# Fitting a minibinder to the oily helices of a YqeG phosphatase

A surface made of leucines, isoleucines and aromatic rings offers a binder plenty to bury but few polar groups to steer by. The chemical problem is one of shape: covering that surface without leaving gaps or crowding it. The target here was a bacterial YqeG family HAD IIIA-type phosphatase, possibly a single domain of the protein, and the binder was an 82-residue helical miniprotein.

Target sequence: MHQLCKKYSWQDIMSLQLNNHTILLDIDGVLMAHGEDIISPIILKNIEMLRKNNDIYIVSNSLSTHRIIKTSTALKIPWVDSGLKKPSIRILSFIKYDKTKPLVVIGDKILTDGLFAYRINAKALLLNRRVSQKDPLVVRVTYLIDDTIYSLCKFFFAR

Starting binder sequence: NDEEALRKIVDKLIKKVEARGGGKNSEARKALAVLRLLQDKKALKILVKEFGRELKEFVAAFGFLAELIEEAEKRRKKKKKR

Predicted structure:
Amino acid sequence: MHQLCKKYSWQDIMSLQLNNHTILLDIDGVLMAHGEDIISPIILKNIEMLRKNNDIYIVSNSLSTHRIIKTSTALKIPWVDSGLKKPSIRILSFIKYDKTKPLVVIGDKILTDGLFAYRINAKALLLNRRVSQKDPLVVRVTYLIDDTIYSLCKFFFAR
Amino acid sequence: NDEEALRKIVDKLIKKVEARGGGKNSEARKALAVLRLLQDKKALKILVKEFGRELKEFVAAFGFLAELIEEAEKRRKKKKKR
Repeated sequence: MHQLCKKYSWQDIMSLQLNNHTILLDIDGVLMAHGEDIISPIILKNIEMLRKNNDIYIVSNSLSTHRIIKTSTALKIPWVDSGLKKPSIRILSFIKYDKTKPLVVIGDKILTDGLFAYRINAKALLLNRRVSQKDPLVVRVTYLIDDTIYSLCKFFFAR
Repeated sequence: NDEEALRKIVDKLIKKVEARGGGKNSEARKALAVLRLLQDKKALKILVKEFGRELKEFVAAFGFLAELIEEAEKRRKKKKKR
């Protein structure tokens, strides 16, 4: 089974007991829905626990620097200011990470996070995305395209 | 041109799904419906007009999937020759 053919809950991710990894963490669809602006207490606690034994960096395609900085502050983890978007591998050159620690990407979309993880030779942990009725139409159509890619991935590789 | 690139990749993916019996799989049928919509010139023109910024991402993602499928097909051919 290809790693891109599996979706995780936060409980699944926490049960992996990740230790001594470099984690590249998405915001939208992962920490909160695109249309939301508050991170749930459960997710805040999960990030606090992960941060104890791992190096975590926010890597977000959000166009709102304010949203990224607010999230970085709330979680007490740095963010990557590259001017680049996933799945560009050049994002990695803006991170001074311990290269002895394996890379993990935590995201919600194959078309960005999954492809990024594949290109940088990282483990991909793709979440069942968080959605909101306030999500813009552009975001919802993008989710439909990504779900289509996910279904095809399962069809070709789950057997 | 990203529109043309998307249409070509979608055409390739449809053929690969059909060749693997995707018409008999309910999840694959749902995916085929979306792919065939992207194949339709009127629907694709609307997509390009409203989602022009995302079009490169869609092309890259579908292209990536096609590459993974082709790589897996090459591995199967090598196993059959043993």

All structures and binding effects described here came from prediction, not measurement.

In the starting model, binder helix 1 lay against target F155 and F156, and helix 2 against target L144, I145, T148, L152 and F155. Helix 3 reached across the site, from target V138 to L115, Y118 and F157. Each variant was built on and compared with the best design so far, called the reference.

## N25D, L35F and L68M

In the starting binder, loop residue N25 touched target F155, L35 in helix 2 touched target L152, and L68 in helix 3 met target H2 and F157. With all three edited, predicted binding was preserved.

D25 stayed on F155, F35 added target T148, and M68 traded H2 for Y118. Binder E27 gained a hydrogen bond to target S151, while binder L38 lost target I145. Gains and losses may have cancelled, and the reference stood.

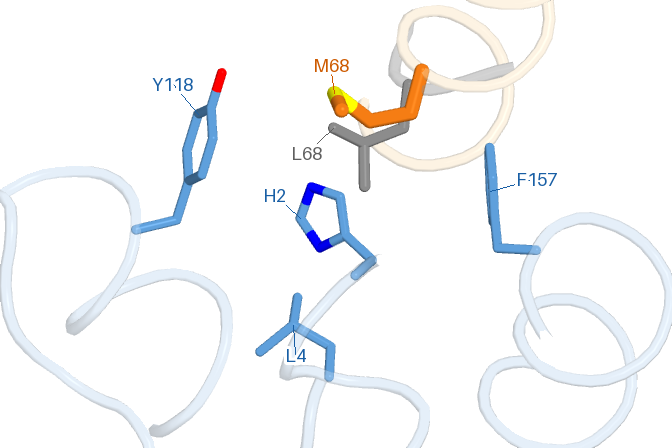
The L68M edit near target H2, L4, Y118 and F157, with the old side chain in gray, the new one in orange and target residues in blue. These views use one predicted model apiece and draw its polar contacts as dashes; the text goes by what most predictions agree on, which may be fewer bonds.

## F51Y, A61D and F62V

These edits all fell in helix 3, where F51 covered target V138 and V141, A61 sat against target L111, and F62 lay on target I145 and I149. Relative to the reference, predicted binding deteriorated sharply.

The binder shifted on the target. D61 formed a salt bridge with target R119, but Y51 and V62 made only glancing contacts. The new ion pair apparently could not repay the lost hydrophobic packing, and the variant was dropped.

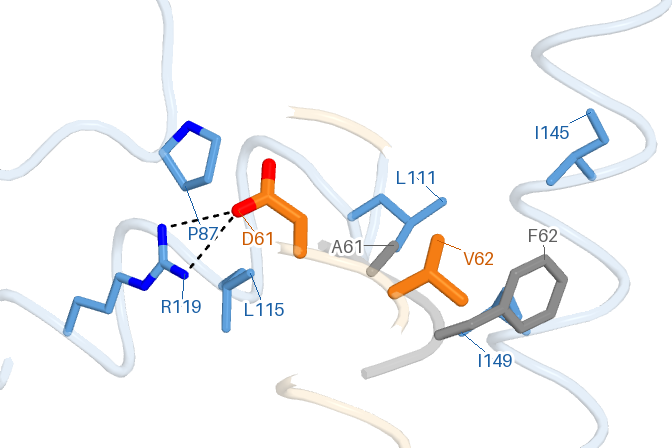
A61D and F62V with target P87, L111, L115, R119, I145 and I149.

## V17T

Binder V17, in helix 1, rested against target F155 and F156. The V17T change was neutral for predicted binding.

T17 kept both rings and also touched target L152. Threonine has nearly the branched shape of valine, which probably let it fill the same space despite its hydroxyl. The reference kept valine.

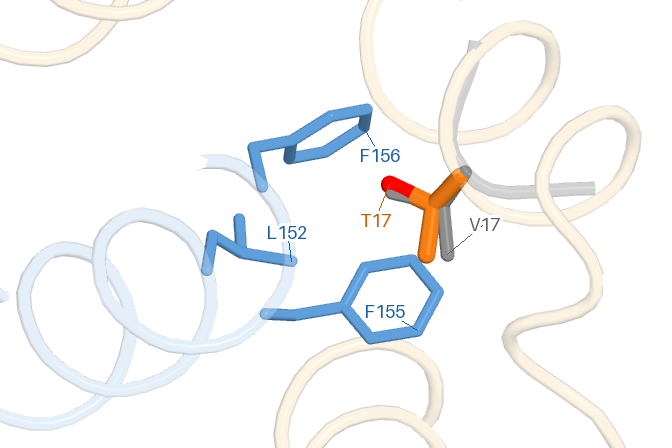
V17T beside target L152, F155 and F156.

## R20H, F51L and L68W

Binder R20, in helix 1, lay along target F155 and F156 and hydrogen-bonded to the F156 backbone. F51 covered target V138 and V141, and L68 met target H2 and F157. The short version for this trio: likely worse binding.

H20 lost the hydrogen bond and L51 lost V138. W68 spread over target M1, L4, L115, Y118 and F157, yet binder K16, L35 and L65 each gave up a contact. The bulky ring may have disturbed packing elsewhere, though the edits could not be judged separately. None was kept.

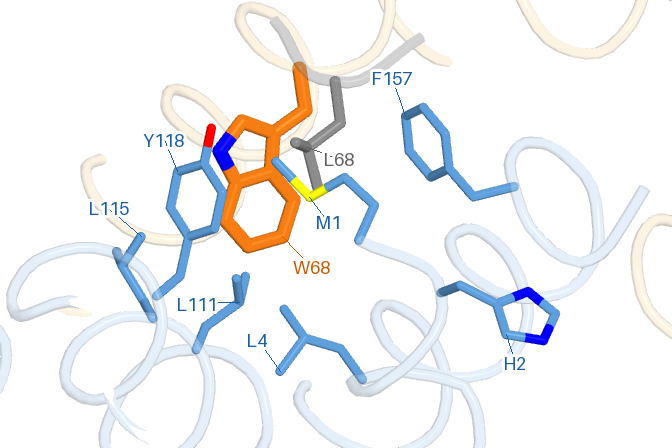
L68W among target M1, H2, L4, L111, L115, Y118 and F157.

## F62V

This variant took one of the earlier helix 3 edits alone, replacing the ring that lay on target I145 and I149. The result was a large loss of predicted affinity.

V62 only grazed target L111 and I149, and binder L38, F64 and L65 lost contacts too. Valine is hydrophobic but short, so it probably left a gap in the middle of the interface. This edit could explain much of the earlier triple variant's decline. F62 stayed.

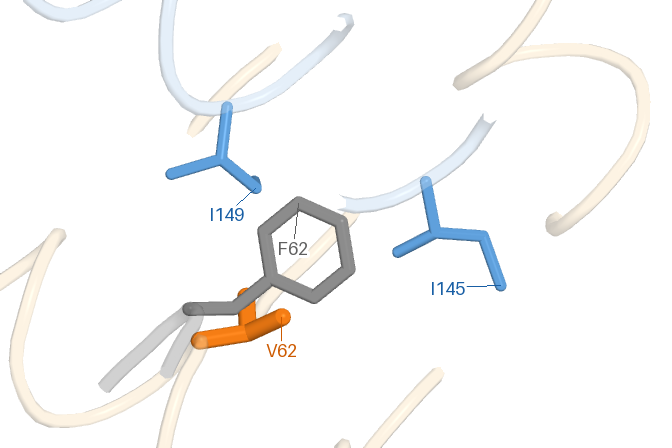
F62V with target I145 and I149.

## R76K

Binder R76, late in helix 3, had no lasting contact with the target. In the R76K mutant, modelled binding was preserved.

K76 made no steady contact either. Exchanging one long positive side chain for another outside the interface would be expected to matter little, and the reference was unchanged.

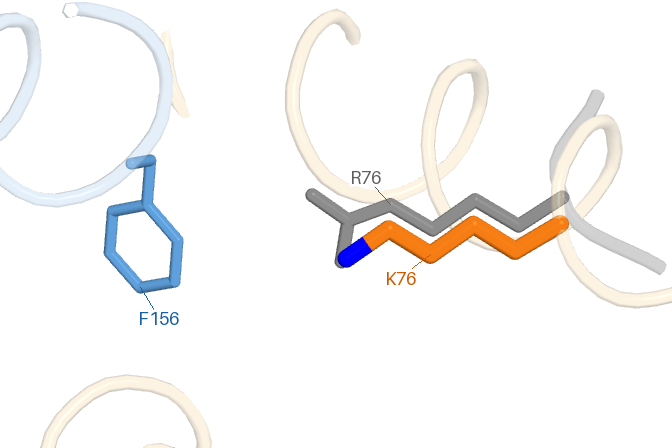
R76K, drawn with target F156.

## F58H

Binder F58, a turn before F62 in helix 3, covered target T142 and I145. Against the reference, predicted binding deteriorated severely.

H58 held I145 but lost T142, and binder L38 came off I145. Histidine is aromatic, but it is smaller and has nitrogens that are costly to bury without partners. The spot seemed to need a nonpolar ring, and F58 was retained.

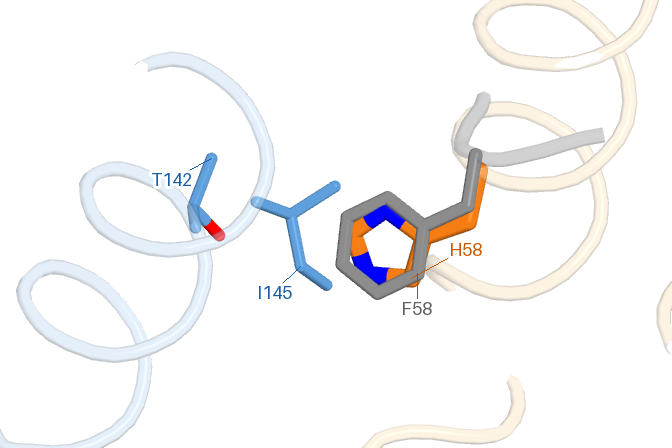
F58H against target T142 and I145.

## F64W

Binder F64, in helix 3, sat among target L4, L115 and Y118. The F64W change helped predicted binding.

W64 kept those partners and reached target I110 as well. The larger indole probably filled room that phenylalanine had left empty. This variant became the reference.

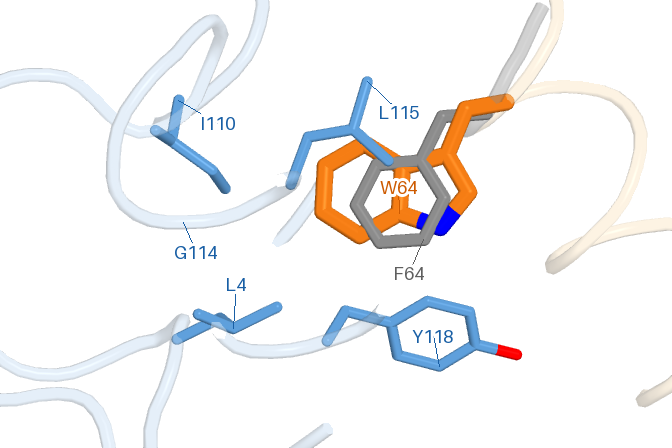
F64W among target L4, I110, G114, L115 and Y118.

## R20Q, L65F and L68Y

In the new reference, binder R20 touched target F155 and F156, L65 touched target L152 and C153, and L68 touched target M1, Y118 and F157. The short version for these edits: likely much worse binding.

Q20 kept its partners, F65 added target I149, and Y68 hydrogen-bonded to the M1 backbone while losing Y118. Binder W64 lost target I110, and L35 lost L152. Extra rings so close to W64 may have crowded it, but no edit was isolated, and all were discarded.

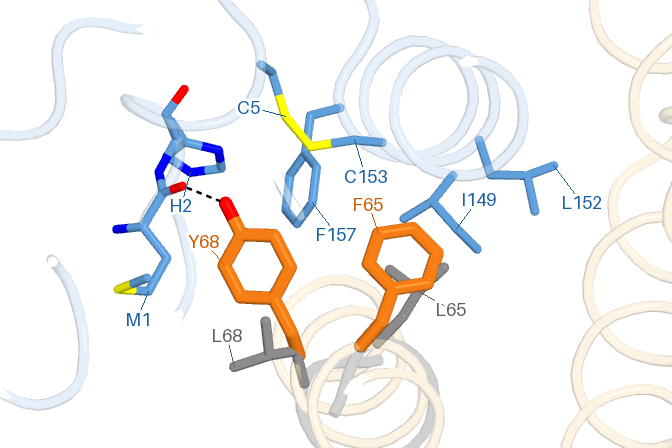
L68Y and L65F with target M1, H2, C5, I149, L152, C153 and F157.

## E57S

Binder E57, in helix 3, only brushed target N61, L111 and T112. This variant came out at parity in predicted affinity.

S57 still grazed L111 and T112. Neither the length nor the charge of glutamate seemed to contribute much, and the reference stood.

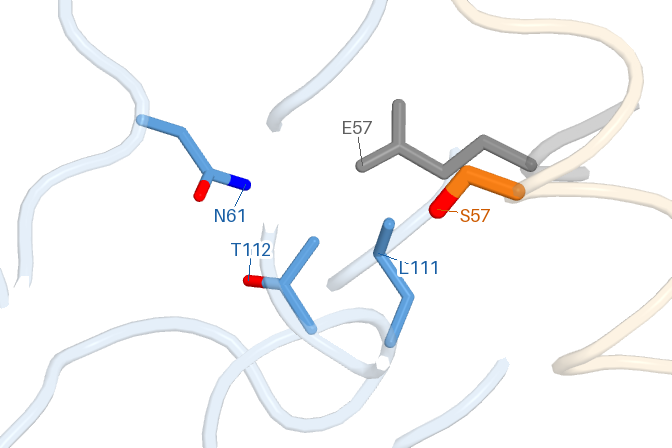
E57S near target N61, L111 and T112.

## K16R, G21F and W64L

Binder K16, in helix 1, leaned on target F156, and loop residue G21 skimmed target F155. W64 lay among target L4, I110, L115 and Y118. In the triple mutant, predicted binding was greatly diminished.

R16 stayed on F156 and F21 settled on F155, but L64 retained only Y118. The binder moved, and its V17, N25 and A28 all left F155. Shrinking position 64 was a plausible cause, given the F64W result, though replacing a loop glycine could also have contributed. These edits were dropped.

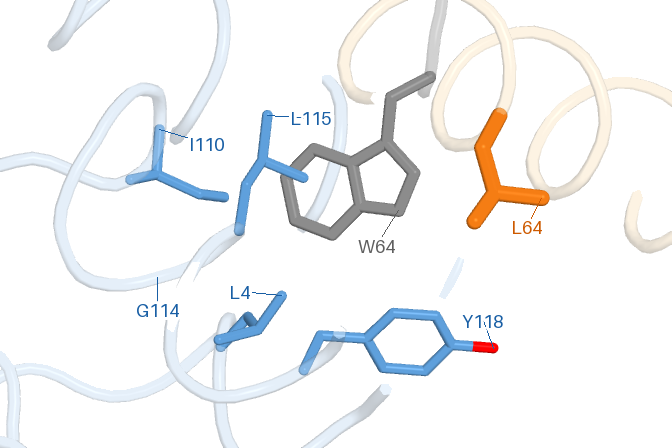
W64L with target L4, I110, G114, L115 and Y118.

## E57L, L65R and A72L

Along helix 3, E57 brushed target N61, L111 and T112, L65 sat on target L152 and C153, and A72 just reached target F157. Relative to the reference, modelled binding deteriorated.

R65 hydrogen-bonded to target Y118 instead of packing, while L57 and L72 found little to hold. The binder shifted, taking its F51 off target V138 and V141 and its F58 off T142. A charge placed in an oily patch may have driven the rearrangement. The reference was kept.

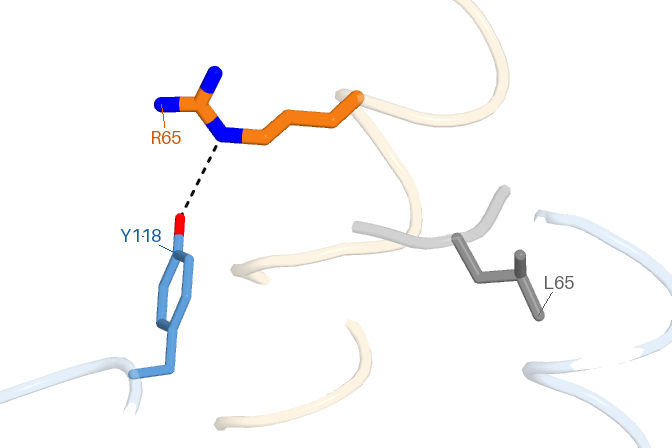
L65R with target Y118, with the old binder laid onto the new pose.

## A28E, A31V and I69M

In helix 2, A28 touched target F155 and A31 touched target L152, while I69 in helix 3 met target F156 and F157. Together, the changes hurt predicted binding.

Each new side chain kept its predecessor's partners. Binder N25 lost F155, and E27 gained a hydrogen bond to target S151. These contacts did not clearly explain the decline, although the two alanine positions may have had little room. Nothing was carried forward.

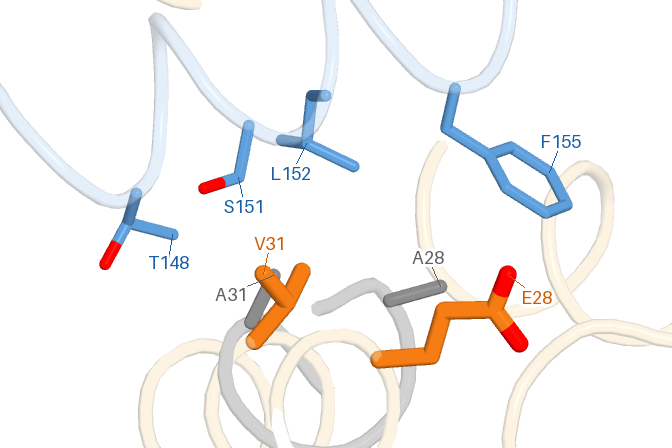
A31V and A28E with target T148, S151, L152 and F155.

## N25H

Binder N25 touched target F155 from the loop between helices 1 and 2. The short version for N25H: likely no change in binding.

H25 made the same contact. Aspartate had also appeared here in a neutral variant, suggesting a tolerant edge position. The reference kept asparagine.

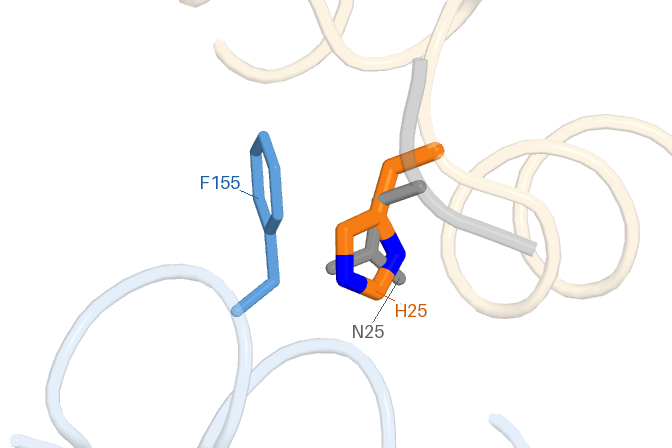
N25H beside target F155.

## A28G, A60E and L65I

Binder A28 rested on target F155. In helix 3, A60 scarcely reached target L115, and L65 sat on target L152 and C153. This variant brought a gain in predicted affinity.

E60 lay against L115 and formed a salt bridge with target R119. I65 traded C153 for I149, and G28 eased away from F155. Binder L13 gained target L152, and E27 hydrogen-bonded to S151. The salt bridge and repacking may both have helped, but no edit was tested alone. All three entered the new reference.

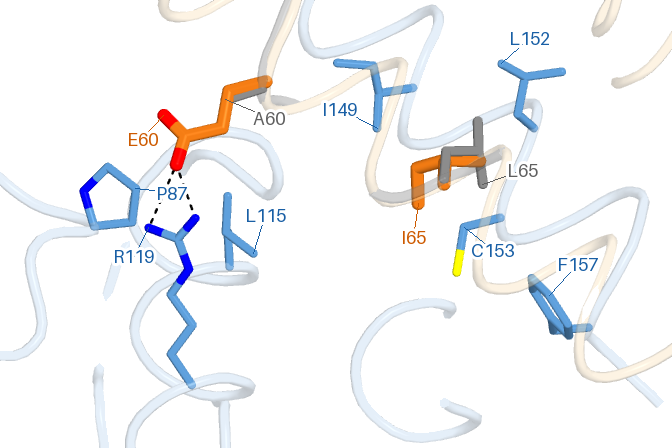
L65I and A60E with target P87, L115, R119, I149, L152, C153 and F157.

## E27N

Binder E27, in helix 2, now touched target S151 and K154, with a hydrogen bond to the first and a salt bridge to the second. In the E27N mutant, predicted binding was preserved.

N27 lost both polar bonds but stayed against those residues and added target F155. Such bonds at the rim compete with water, which may explain their small worth. The reference kept E27.

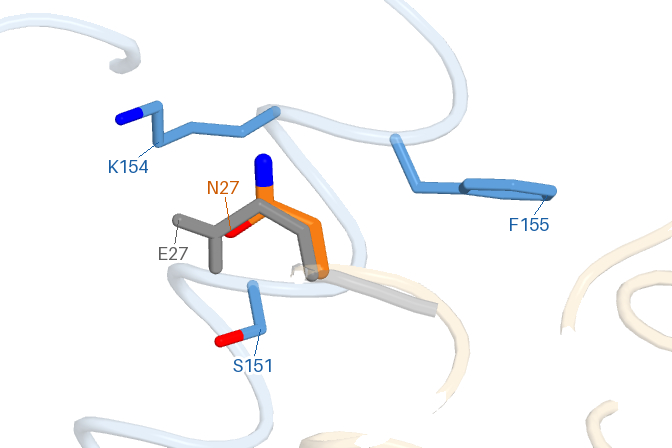
E27N with target S151, K154 and F155.

## The best design

The best design carried F64W together with A28G, A60E and L65I. It was predicted to bind better than the start, with a confidently modelled interface.

Final binder sequence: NDEEALRKIVDKLIKKVEARGGGKNSEGRKALAVLRLLQDKKALKILVKEFGRELKEFVEAFGWIAELIEEAEKRRKKKKKR

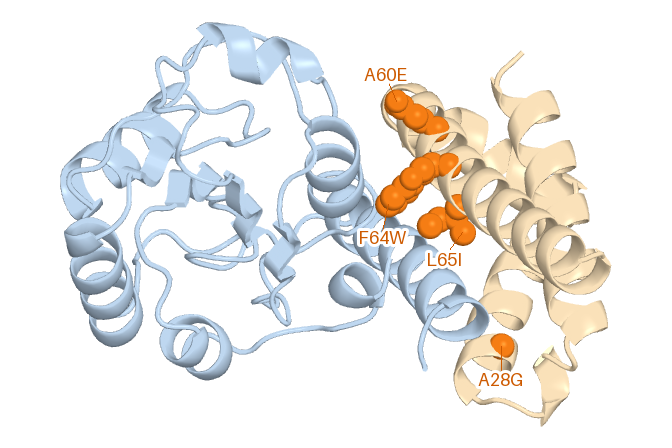
The whole final complex, with the target in pale blue, the binder in pale orange and side chains that differ from the start as orange spheres.

## What this target wants

The predictions favored large, nonpolar rings on binder helix 3. The clearest cases were F58 over target T142 and I145, F62 over target I145 and I149, and W64 among target L4, I110, L115 and Y118. Histidine at 58 and valine at 62 were each very costly alone.

Evidence from combined edits was less certain. It favored keeping F51 on target V138 and V141, aliphatic residues at binder 65 and 68, small ones at 28 and 31, and glutamate at 60 facing target R119. Binder V17, R20 and I69 covered the target's F155 to F157 stretch, while positions 17, 25, 27, 57 and 76 tolerated the polar swaps tried.

The predictions argued against shrinking the central rings, adding further rings at 65 or 68, or placing a charge at 65. A salt bridge accompanied a predicted gain only where the hydrophobic packing stayed in place.